Designing a nanobody against the heme-degrading monooxygenase HmoA

The binder covers a mostly hydrophobic patch on the bacterial heme-degrading monooxygenase HmoA, where helices meet a proline-rich loop and neighbouring strands. A few charged side chains border the patch.

Target sequence: MLTRDTILETAIFDILPGRGGDFEAAIAQALPLLAATEGYLTHRVRRCVEDPNRYLLLVEWRSVADHMEGFRNSPRFPQWRSLIGPFFAVPPQVQHHSFVA

Starting nanobody: QVQLVESGGGSVQAGGSLRLSCAASGSTYSILTMGWFRQAPGKEREGVAALDPDWGFTYYANSVKGRFTVSLDNAKNTVYLQMNSLKPEDTALYYCAASLNTYRNGLRVSNYDYWGQGTQVTVSA

Modelled complex:
Amino acid sequence: MLTRDTILETAIFDILPGRGGDFEAAIAQALPLLAATEGYLTHRVRRCVEDPNRYLLLVEWRSVADHMEGFRNSPRFPQWRSLIGPFFAVPPQVQHHSFVA
Amino acid sequence: QVQLVESGGGSVQAGGSLRLSCAASGSTYSILTMGWFRQAPGKEREGVAALDPDWGFTYYANSVKGRFTVSLDNAKNTVYLQMNSLKPEDTALYYCAASLNTYRNGLRVSNYDYWGQGTQVTVSA
């Protein structure tokens, strides 16, 4: 559940065909790295029904900077990249959203 | 919030080399893609090369593959374009660009949010 002051990150992952099961195992191993970051609040991962090679990661952060500066500049980001990056067909689509309703 | 400053343009004879630099400043942590574009007189601005520093994806226009290399110095927020085996057809104003988003095609002009002033490259026969 989003609060009025938190930020929702959306990350869309397009995975190499046939690699979804391995990606699901890999992201399960990687999520603790994300969760260890100052400003992380919660996450959800979902697979797209219309395109089974597409996944959605939702992460609630205290601020955009906690994600884009804190996590991306941390020693955990290279570990995150090495675990899940090999499965990507294209760069992830990443955006941040403020509360509306 | 992001400023881009290009350098390294100039005049060179065909077959020569040039290295362009683009220094990014401001809120650079928000940048997800950086790219090089060019515009020759009477032509539309076109993508030349681009990269996604987080995941290592690179993109090249077919006309420059094997001759141009894009690279990044993350510590200095500087993107480079090494241009080898230059041809008169490469003569153009070269622009650095940065995007706050990622896309399947890193060479589309409409995908970029911030632009530099451009640096002229002139290749004589």
């Amino acid at each position: 559940m989003l609060t009025r002051d938190t930020i929702l990150e959306t990350a869309i992952f397009d995975i190499l065909p046939g690699r979804g099961g391995d990606f699901e195992a890999a992201i399960a191993q990687a999520l603790p790295l994300l969760a260890a970051t100052e400003g992380y609040l919660t996450h959800r991962v979902r697979r797209c029904v219309e395109d089974p090679n597409r996944y959605l990661l939702l992460v609630e952060w205290r601020s955009v900077a906690d994600h884009m500066e804190g996590f991306r500049n941390s020693p955990r980001f290279p570990q995150w990249r090495s675990l899940i990056g090999p499965f990507f067909a294209v760069p992830p689509q990443v955006q941040h959203h403020s509360f509306v309703a | 919030q992001v400023q881009l400053v290009e350098s390294g343009g100039g005049s060179v004879q065909a077959g020569g080399s040039l290295r362009l630099s683009c220094a990014a400043s401001g809120s650079t942590y928000s940048i997800l893609t950086m790219g090089w574009f060019r515009q020759a007189p009477g032509k539309e601005r076109e993508g030349v090369a681009a990269l996604d520093p987080d995941w290592g994806f690179t993109y090249y226009a077919n006309s420059v593959k094997g001759r141009f290399t894009v690279s990044l110095d993350n510590a200095k927020n500087t993107v480079y374009l090494q241009m080898n085996s230059l041809k008169p057809e490469d003569t153009a104003l070269y622009y650095c660009a940065a995007s706050l988003n990622t896309y399947r095609n890193g060479l589309r002009v409409s995908n970029y949010d911030y632009w530099g002033q451009g640096t002229q490259v002139t290749v004589s026969a």

Residues are numbered sequentially along each chain, without an antibody numbering scheme. Every structure and every change in binding here is a prediction, not a measurement.

The nanobody initially uses all three of its binding loops. In CDR1, Tyr29 and Leu32 lie against the target helix bearing Met68, Glu69 and Arg72. In CDR2, Asp54 forms a salt bridge with target Arg72, Trp55 settles among target residues from Phe77 to Pro92, and Phe57 covers the loop from Phe88 to Pro91. In CDR3, Thr102 meets target Pro91 and Pro92, while Arg104 pairs with target Asp14. Each candidate applies one or more swaps to the running best, which at first is this starting design.

1. Binding by the F57S variant is predicted to trail that of the running best by a wide margin. In CDR2, Phe57 lays its ring across target Phe88, Ala89, Val90 and Pro91. Serine is small and polar, so it probably leaves this nonpolar surface uncovered. The candidate has no reliable placement on the target, and Phe57 stays.

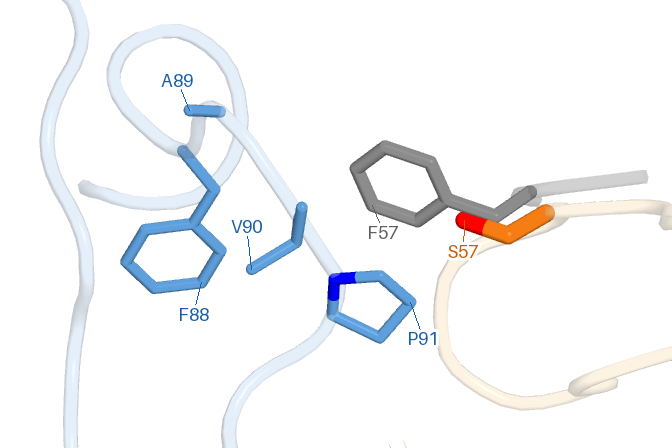
F57S beside target Phe88, Ala89, Val90 and Pro91, with the old side chain gray, the new one orange and target residues blue. These views use one predicted model apiece and draw its polar contacts as dashes; some don't hold up in repeat predictions, and the text doesn't count them.

2. With S30R in place, predicted binding to the target is about the same as for the running best. Ser30 of CDR1 only grazes target Met68, and the much longer arginine does no more. Elsewhere, binder Tyr29 gains contact with target Ala65 while binder Phe57 loses Phe88. The new charge appears to find no partner, and the swap is not kept.

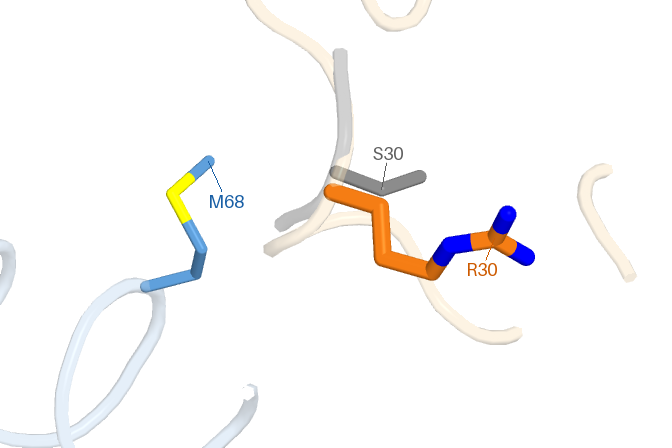
S30R near target Met68.

3. With Y59L+Y103K in place, predicted binding falls. Tyr59 in CDR2 and Tyr103 in CDR3 each brush target Pro91, and once both are replaced the complex cannot be modelled with confidence. Losing aromatic cover near the proline or adding a charge could be responsible, but the effects cannot be separated. Both tyrosines remain.

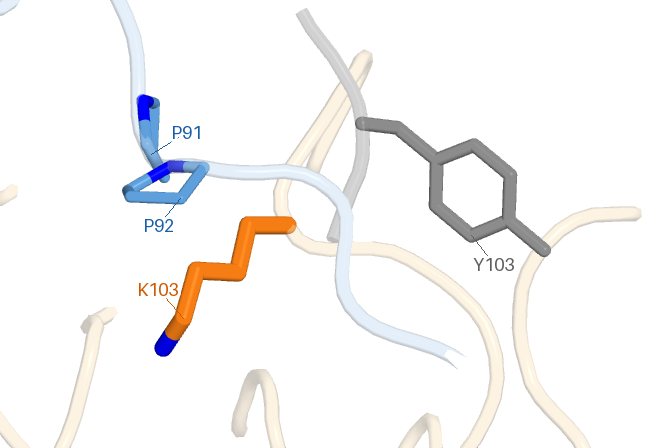
Y103K near target Pro91 and Pro92, with the variant superimposed on the earlier design's pose.

4. Per the model, binding after S30G moves neither up nor down relative to the running best. Serine skims target Met68, and glycine skims Met68 and Arg72. Removing the side chain costs nothing evident, which suggests that Ser30 contributes little. The starting design remains the running best.

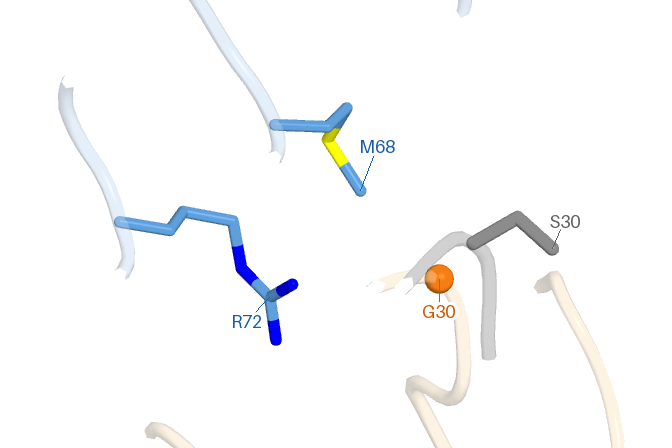
S30G near target Met68 and Arg72.

5. Binding by the T102M variant is predicted to fall short of the running best. Thr102 in CDR3 rests on target Pro91 and hydrogen-bonds to the backbone of Pro92. Methionine is longer and has no hydroxyl, so it may fit poorly against an exposed stretch of backbone. No dependable pose emerges to confirm this, and threonine is retained.

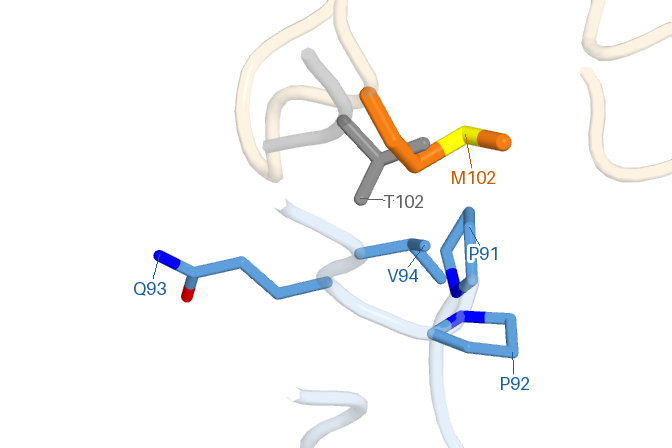
T102M beside target Pro91, Pro92, Gln93 and Val94.

6. With S30Y+L32F in place, binding to the target is predicted to be stronger than for the running best. Where Ser30 hardly reached target Met68, Tyr30 packs against Met68 and Glu69 and hydrogen-bonds to Glu69. Leu32 lay against Met68 alone, whereas Phe32 also reaches target Arg72 and Val94. Aromatic rings suit both methionine and the long stem of arginine, and the added contact apparently outweighs binder Thr102 losing its hold on Pro91 and Pro92. This candidate cannot divide the credit between the swaps. Both enter the running best.

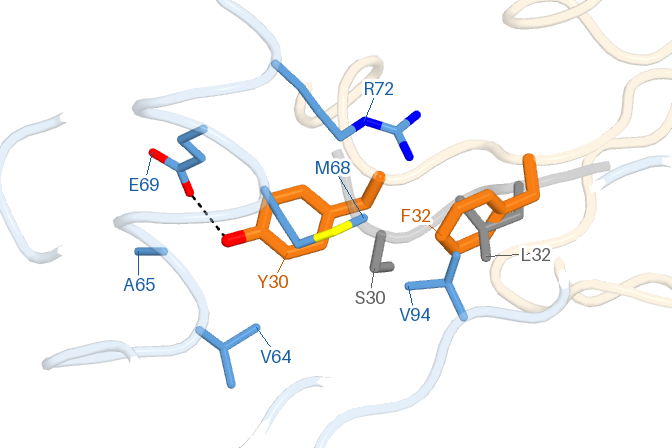
S30Y+L32F among target Val64, Ala65, Met68, Glu69, Arg72 and Val94.

7. With P53T in place, predicted binding rises. Pro53 in CDR2 has no lasting contact with the target, and threonine only just reaches Arg72 and Arg81. Such light contact hardly explains the gain. Proline restricts the backbone, so its removal may let the neighbouring binder residues Asp54 and Trp55 sit more comfortably. Thr53 is carried forward.

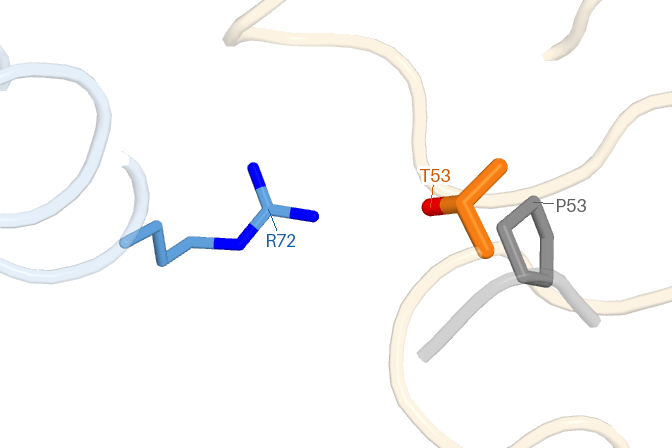
P53T near target Arg72.

8. Per the model, binding after Y30F+Y59F moves sharply downward from the running best. Each swap removes a hydroxyl. Tyr30, by now packed on target Val64, Met68 and Glu69, also hydrogen-bonds to Glu69, while Phe30 keeps only Met68. In CDR2, Phe59 presses on target Pro91, which Tyr59 merely brushed. The lost bond to the glutamate is a plausible cause, though the swap at 59 may share the blame. Neither is adopted.

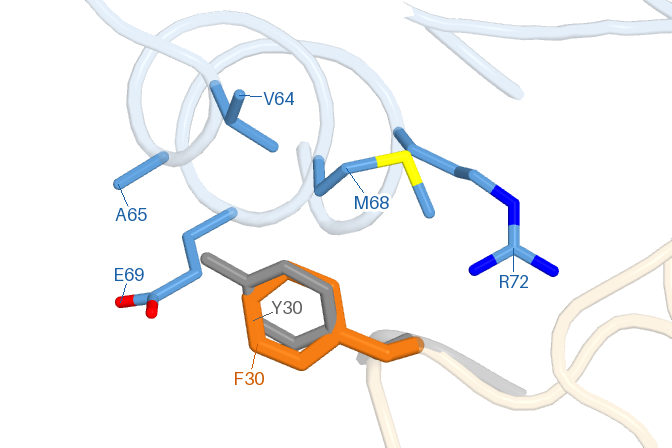
Y30F beside target Val64, Ala65, Met68, Glu69 and Arg72.

9. Predicted binding by the Y103T variant resembles that of the running best. Tyrosine and threonine at this CDR3 position both make only glancing contact with target Pro91. Nearby, binder Thr102 picks up target Gln93 and Val94, and binder Arg104 picks up Gln93, without a net benefit. The ring at 103 seems dispensable, but the running best stands and keeps it.

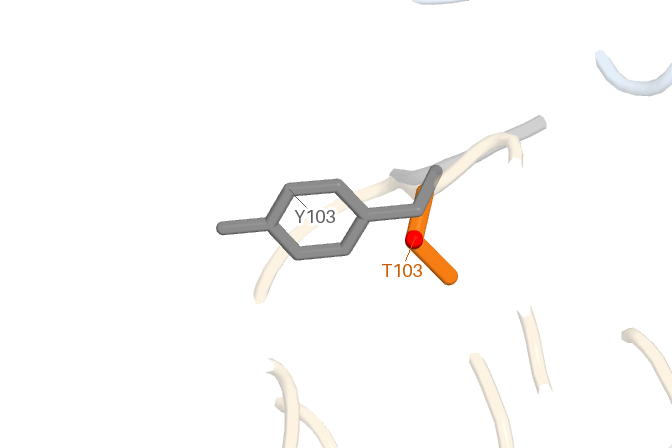
Y103T, with no target residue close enough to be drawn.

10. With F57L+Y59I in place, predicted binding to the target is far weaker than for the running best. Leu57 holds target Val90 and Pro91 but gives up Phe88 and Ala89, and Ile59 loses the faint contact that tyrosine had with Pro91. Both new side chains are hydrophobic, so that property alone does not suffice. Branched side chains probably cover this loop less well than flat rings, although the paired swaps leave each one's share unknown. Both are discarded.

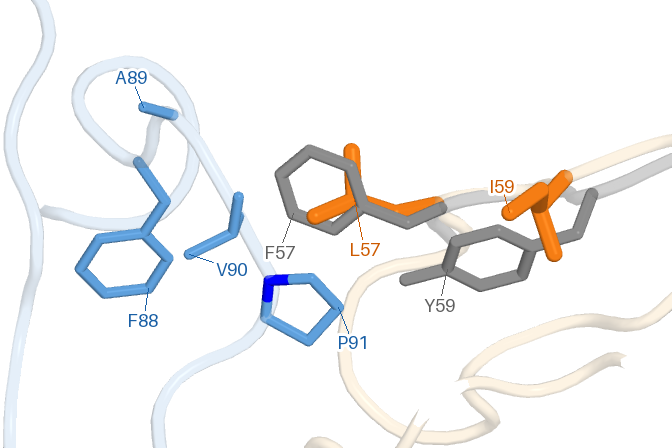
F57L+Y59I beside target Phe88, Ala89, Val90 and Pro91.

11. With F32V+T53P in place, predicted binding falls steeply. Phe32 packs against target Met68, Arg72 and Val94, whereas the short valine scarcely reaches the first two and misses Val94. Restoring Pro53 removes the light contacts with target Arg72 and Arg81 and undoes the favourable swap of candidate 7. Both changes may well contribute, and Phe32 and Thr53 stay.

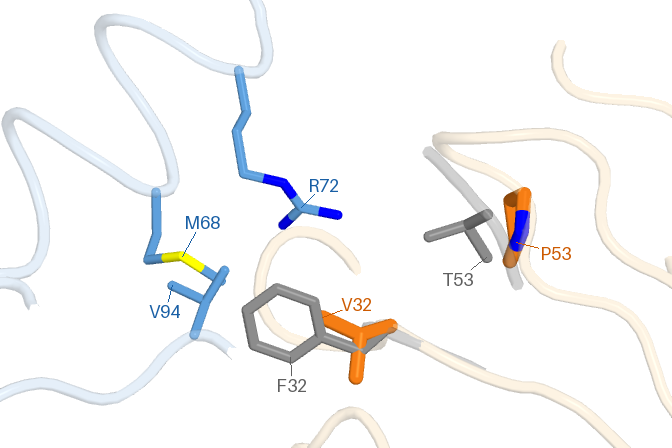
F32V+T53P near target Met68, Arg72 and Val94.

12. Per the model, T53Y moves binding neither up nor down relative to the running best. Threonine grazes target Arg72 and Arg81, tyrosine grazes only Arg72, and binder Thr102 gains contact with Gln93. That such different side chains fare alike supports the idea that the earlier gain at 53 comes from removing proline. Thr53 is retained.

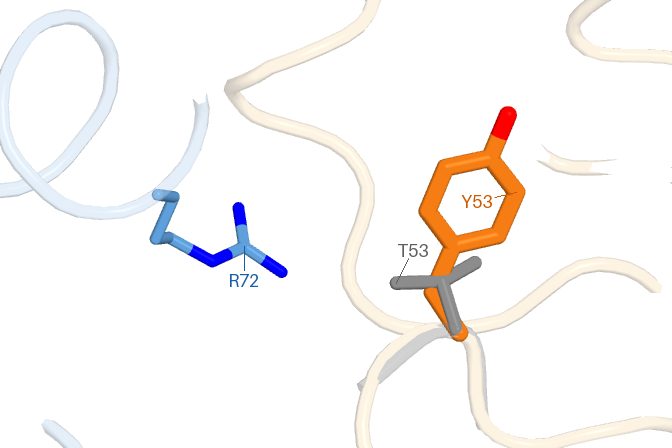
T53Y near target Arg72.

13. Binding by the F57M variant is predicted to trail that of the running best. Methionine reaches the same target residues as phenylalanine, from Phe88 to Pro91, and binder Trp55 and Tyr59 even gain packing on Pro91. The contacts therefore do not explain the loss. A rigid ring may fit the loop more closely than a flexible chain and give up less freedom on binding. Phe57 stays.

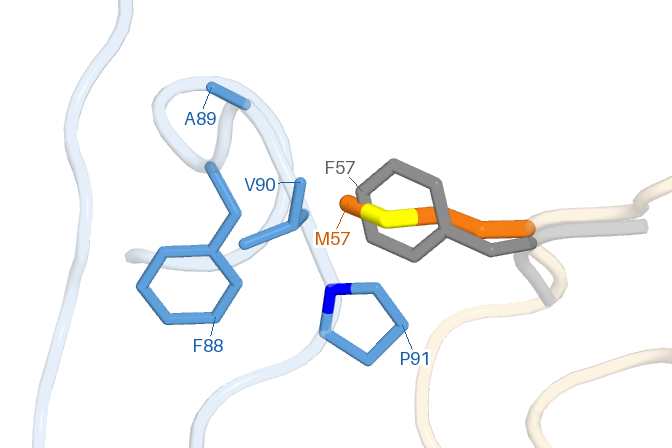
F57M against target Phe88, Ala89, Val90 and Pro91.

14. With Y29R+D54G in place, binding to the target is predicted to be much weaker than for the running best. In CDR1, Tyr29 lies against target Glu69 and Asn73 and hydrogen-bonds through its backbone to Arg72, while Arg29 keeps only Asn73. In CDR2, Gly54 makes a backbone hydrogen bond to target Arg81 but lacks the aspartate's salt bridge with Arg72 and its packing on Phe77. Binder Ile31 also loses its backbone bond to Arg72, although Thr53 gains a bond to that residue. Removing a negative charge and adding a positive one around this arginine is a likely cause, but neither swap is isolated. The candidate is set aside.

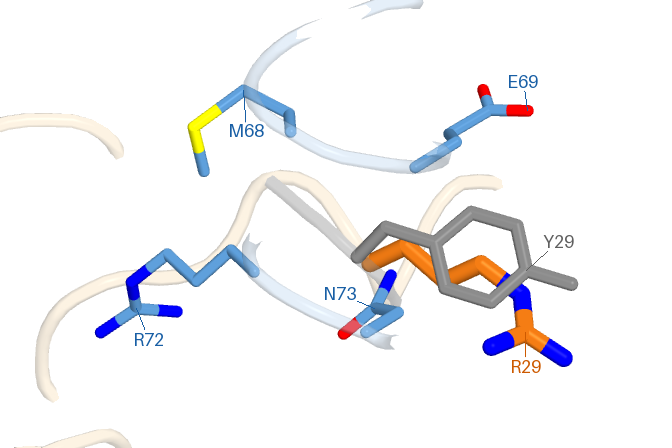
Y29R beside target Met68, Glu69, Arg72 and Asn73.

15. With Y30M in place, predicted binding falls. Methionine preserves the packing on target Val64 and Met68 but loses both the packing and the hydrogen bond with Glu69. Binder Tyr29 trades target Asn73 for Met68, and Thr53 gains a hydrogen bond to Arg72. This single swap shows that Tyr30 matters in the present design. Taken with candidate 8, it suggests that the position benefits from a hydroxyl able to reach the glutamate. Tyr30 is kept.

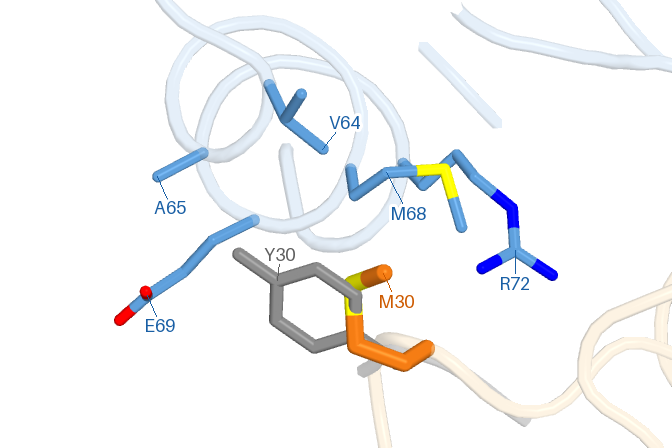
Y30M beside target Val64, Ala65, Met68, Glu69 and Arg72.

16. Per the model, binding after Y29S+R108G moves upward relative to the running best. Ser29 gives up the tyrosine's packing on target Glu69 and Asn73, keeps the backbone bond to Arg72, and adds a hydrogen bond to the backbone of Met68. Position 108 in CDR3 has no persistent target contact as either arginine or glycine. Elsewhere, binder Trp55 gains target Pro91 and Thr102 gains Gln93. A small polar residue may nestle closer to the helix, or the glycine may help indirectly through loop shape or reduced charge. The pair is carried forward together.

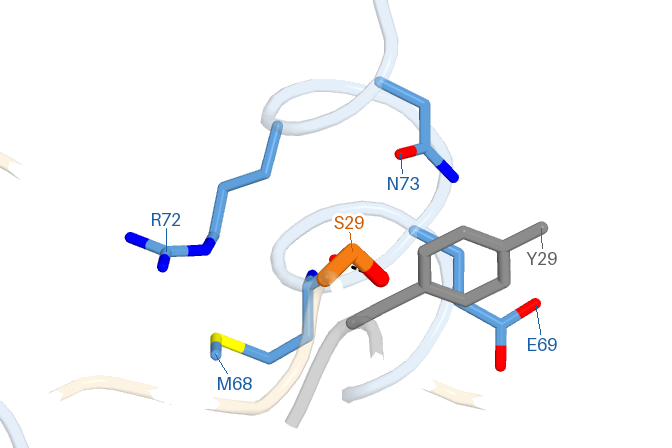
Y29S beside target Met68, Glu69, Arg72 and Asn73.

17. Binding by the G106Y variant is predicted to surpass that of the running best. Gly106 in CDR3 makes no steady contact, and tyrosine only brushes target Pro91. That is too little to account clearly for the gain. The ring may shield the edge of the hydrophobic patch, or replacing glycine may steady the loop. Tyr106 joins the running best.

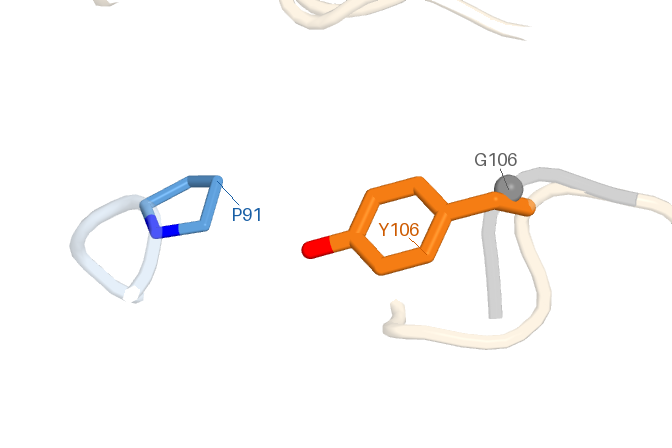
G106Y near target Pro91.

18. With F32L in place, predicted binding to the target is far weaker than for the running best. Returning to the original leucine reduces the packing on target Met68 and Arg72 to a light touch and forfeits Val94. Binder Thr102 also loses its packing on target Gln93 and Val94 and its hydrogen bond to the Val94 backbone. This swap isolates the value of Phe32, whose ring seems to span the gap between helix and strand and may help seat CDR3. Phe32 remains.

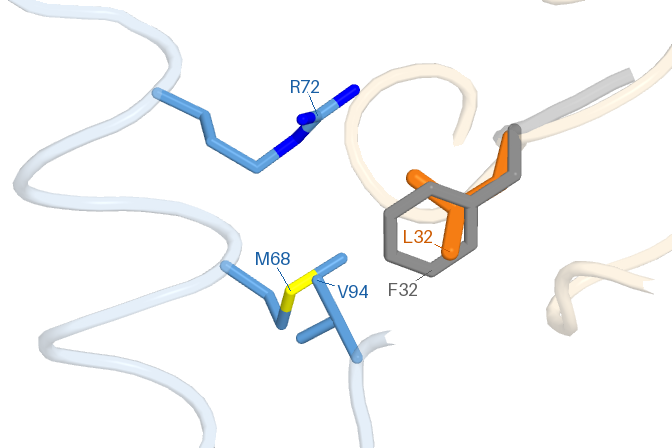
F32L among target Met68, Arg72 and Val94.

The best design overall is candidate 17, which carries Y29S+S30Y+L32F+P53T+G106Y+R108G. It is predicted to bind far better than the starting nanobody, and its interface is modelled with confidence.

Final nanobody: QVQLVESGGGSVQAGGSLRLSCAASGSTSYIFTMGWFRQAPGKEREGVAALDTDWGFTYYANSVKGRFTVSLDNAKNTVYLQMNSLKPEDTALYYCAASLNTYRNYLGVSNYDYWGQGTQVTVSA

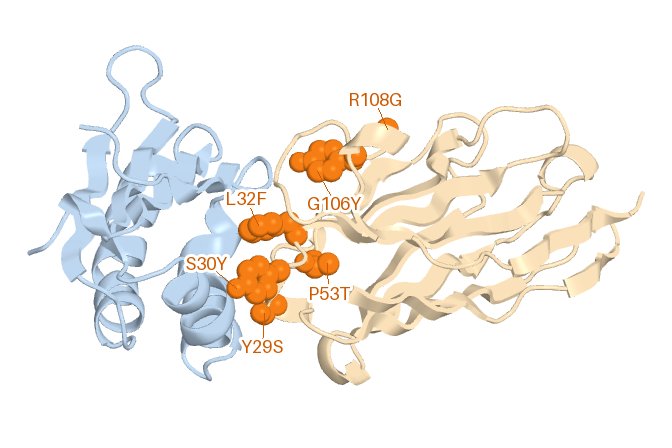
The whole final complex, with the target pale blue, the binder pale orange and the side chains that differ from the start as orange spheres.

What, then, does this target want from a binder? Along the helix bearing Met68, Glu69 and Arg72, the predictions favor aromatic side chains: tyrosine at binder position 30 to hydrogen-bond to Glu69, and phenylalanine at 32 to reach from Met68 and Arg72 across to Val94. Target Arg72 is also held by the backbones of binder Ser29 and Ile31 and by the negative charge of Asp54. Ser29 is favored in company with Gly108, and neither is tested alone.

On the loop from target Phe88 to Pro91, the predictions favor phenylalanine at binder position 57. Beside it, Trp55 covers target Arg81, Ile84, Gly85, Phe88, Pro91 and Pro92. In CDR3, the small hydroxyl-bearing Thr102 meets target Gln93 and Val94, and Arg104 pairs with Asp14 despite the like charge of target Arg54 nearby. Trp55 and Arg104 are never swapped, so their importance is inferred from contacts alone. At the margins, tyrosine is favored over glycine at 106, while 53 and 103 each accept threonine or tyrosine.

The predictions argue against smaller or nonaromatic residues at binder positions 32 and 57, methionine at 30 or 102, and proline at 53. They also counsel caution about removing Asp54 or Tyr59, though those swaps fare poorly only in combinations that leave their own effects uncertain.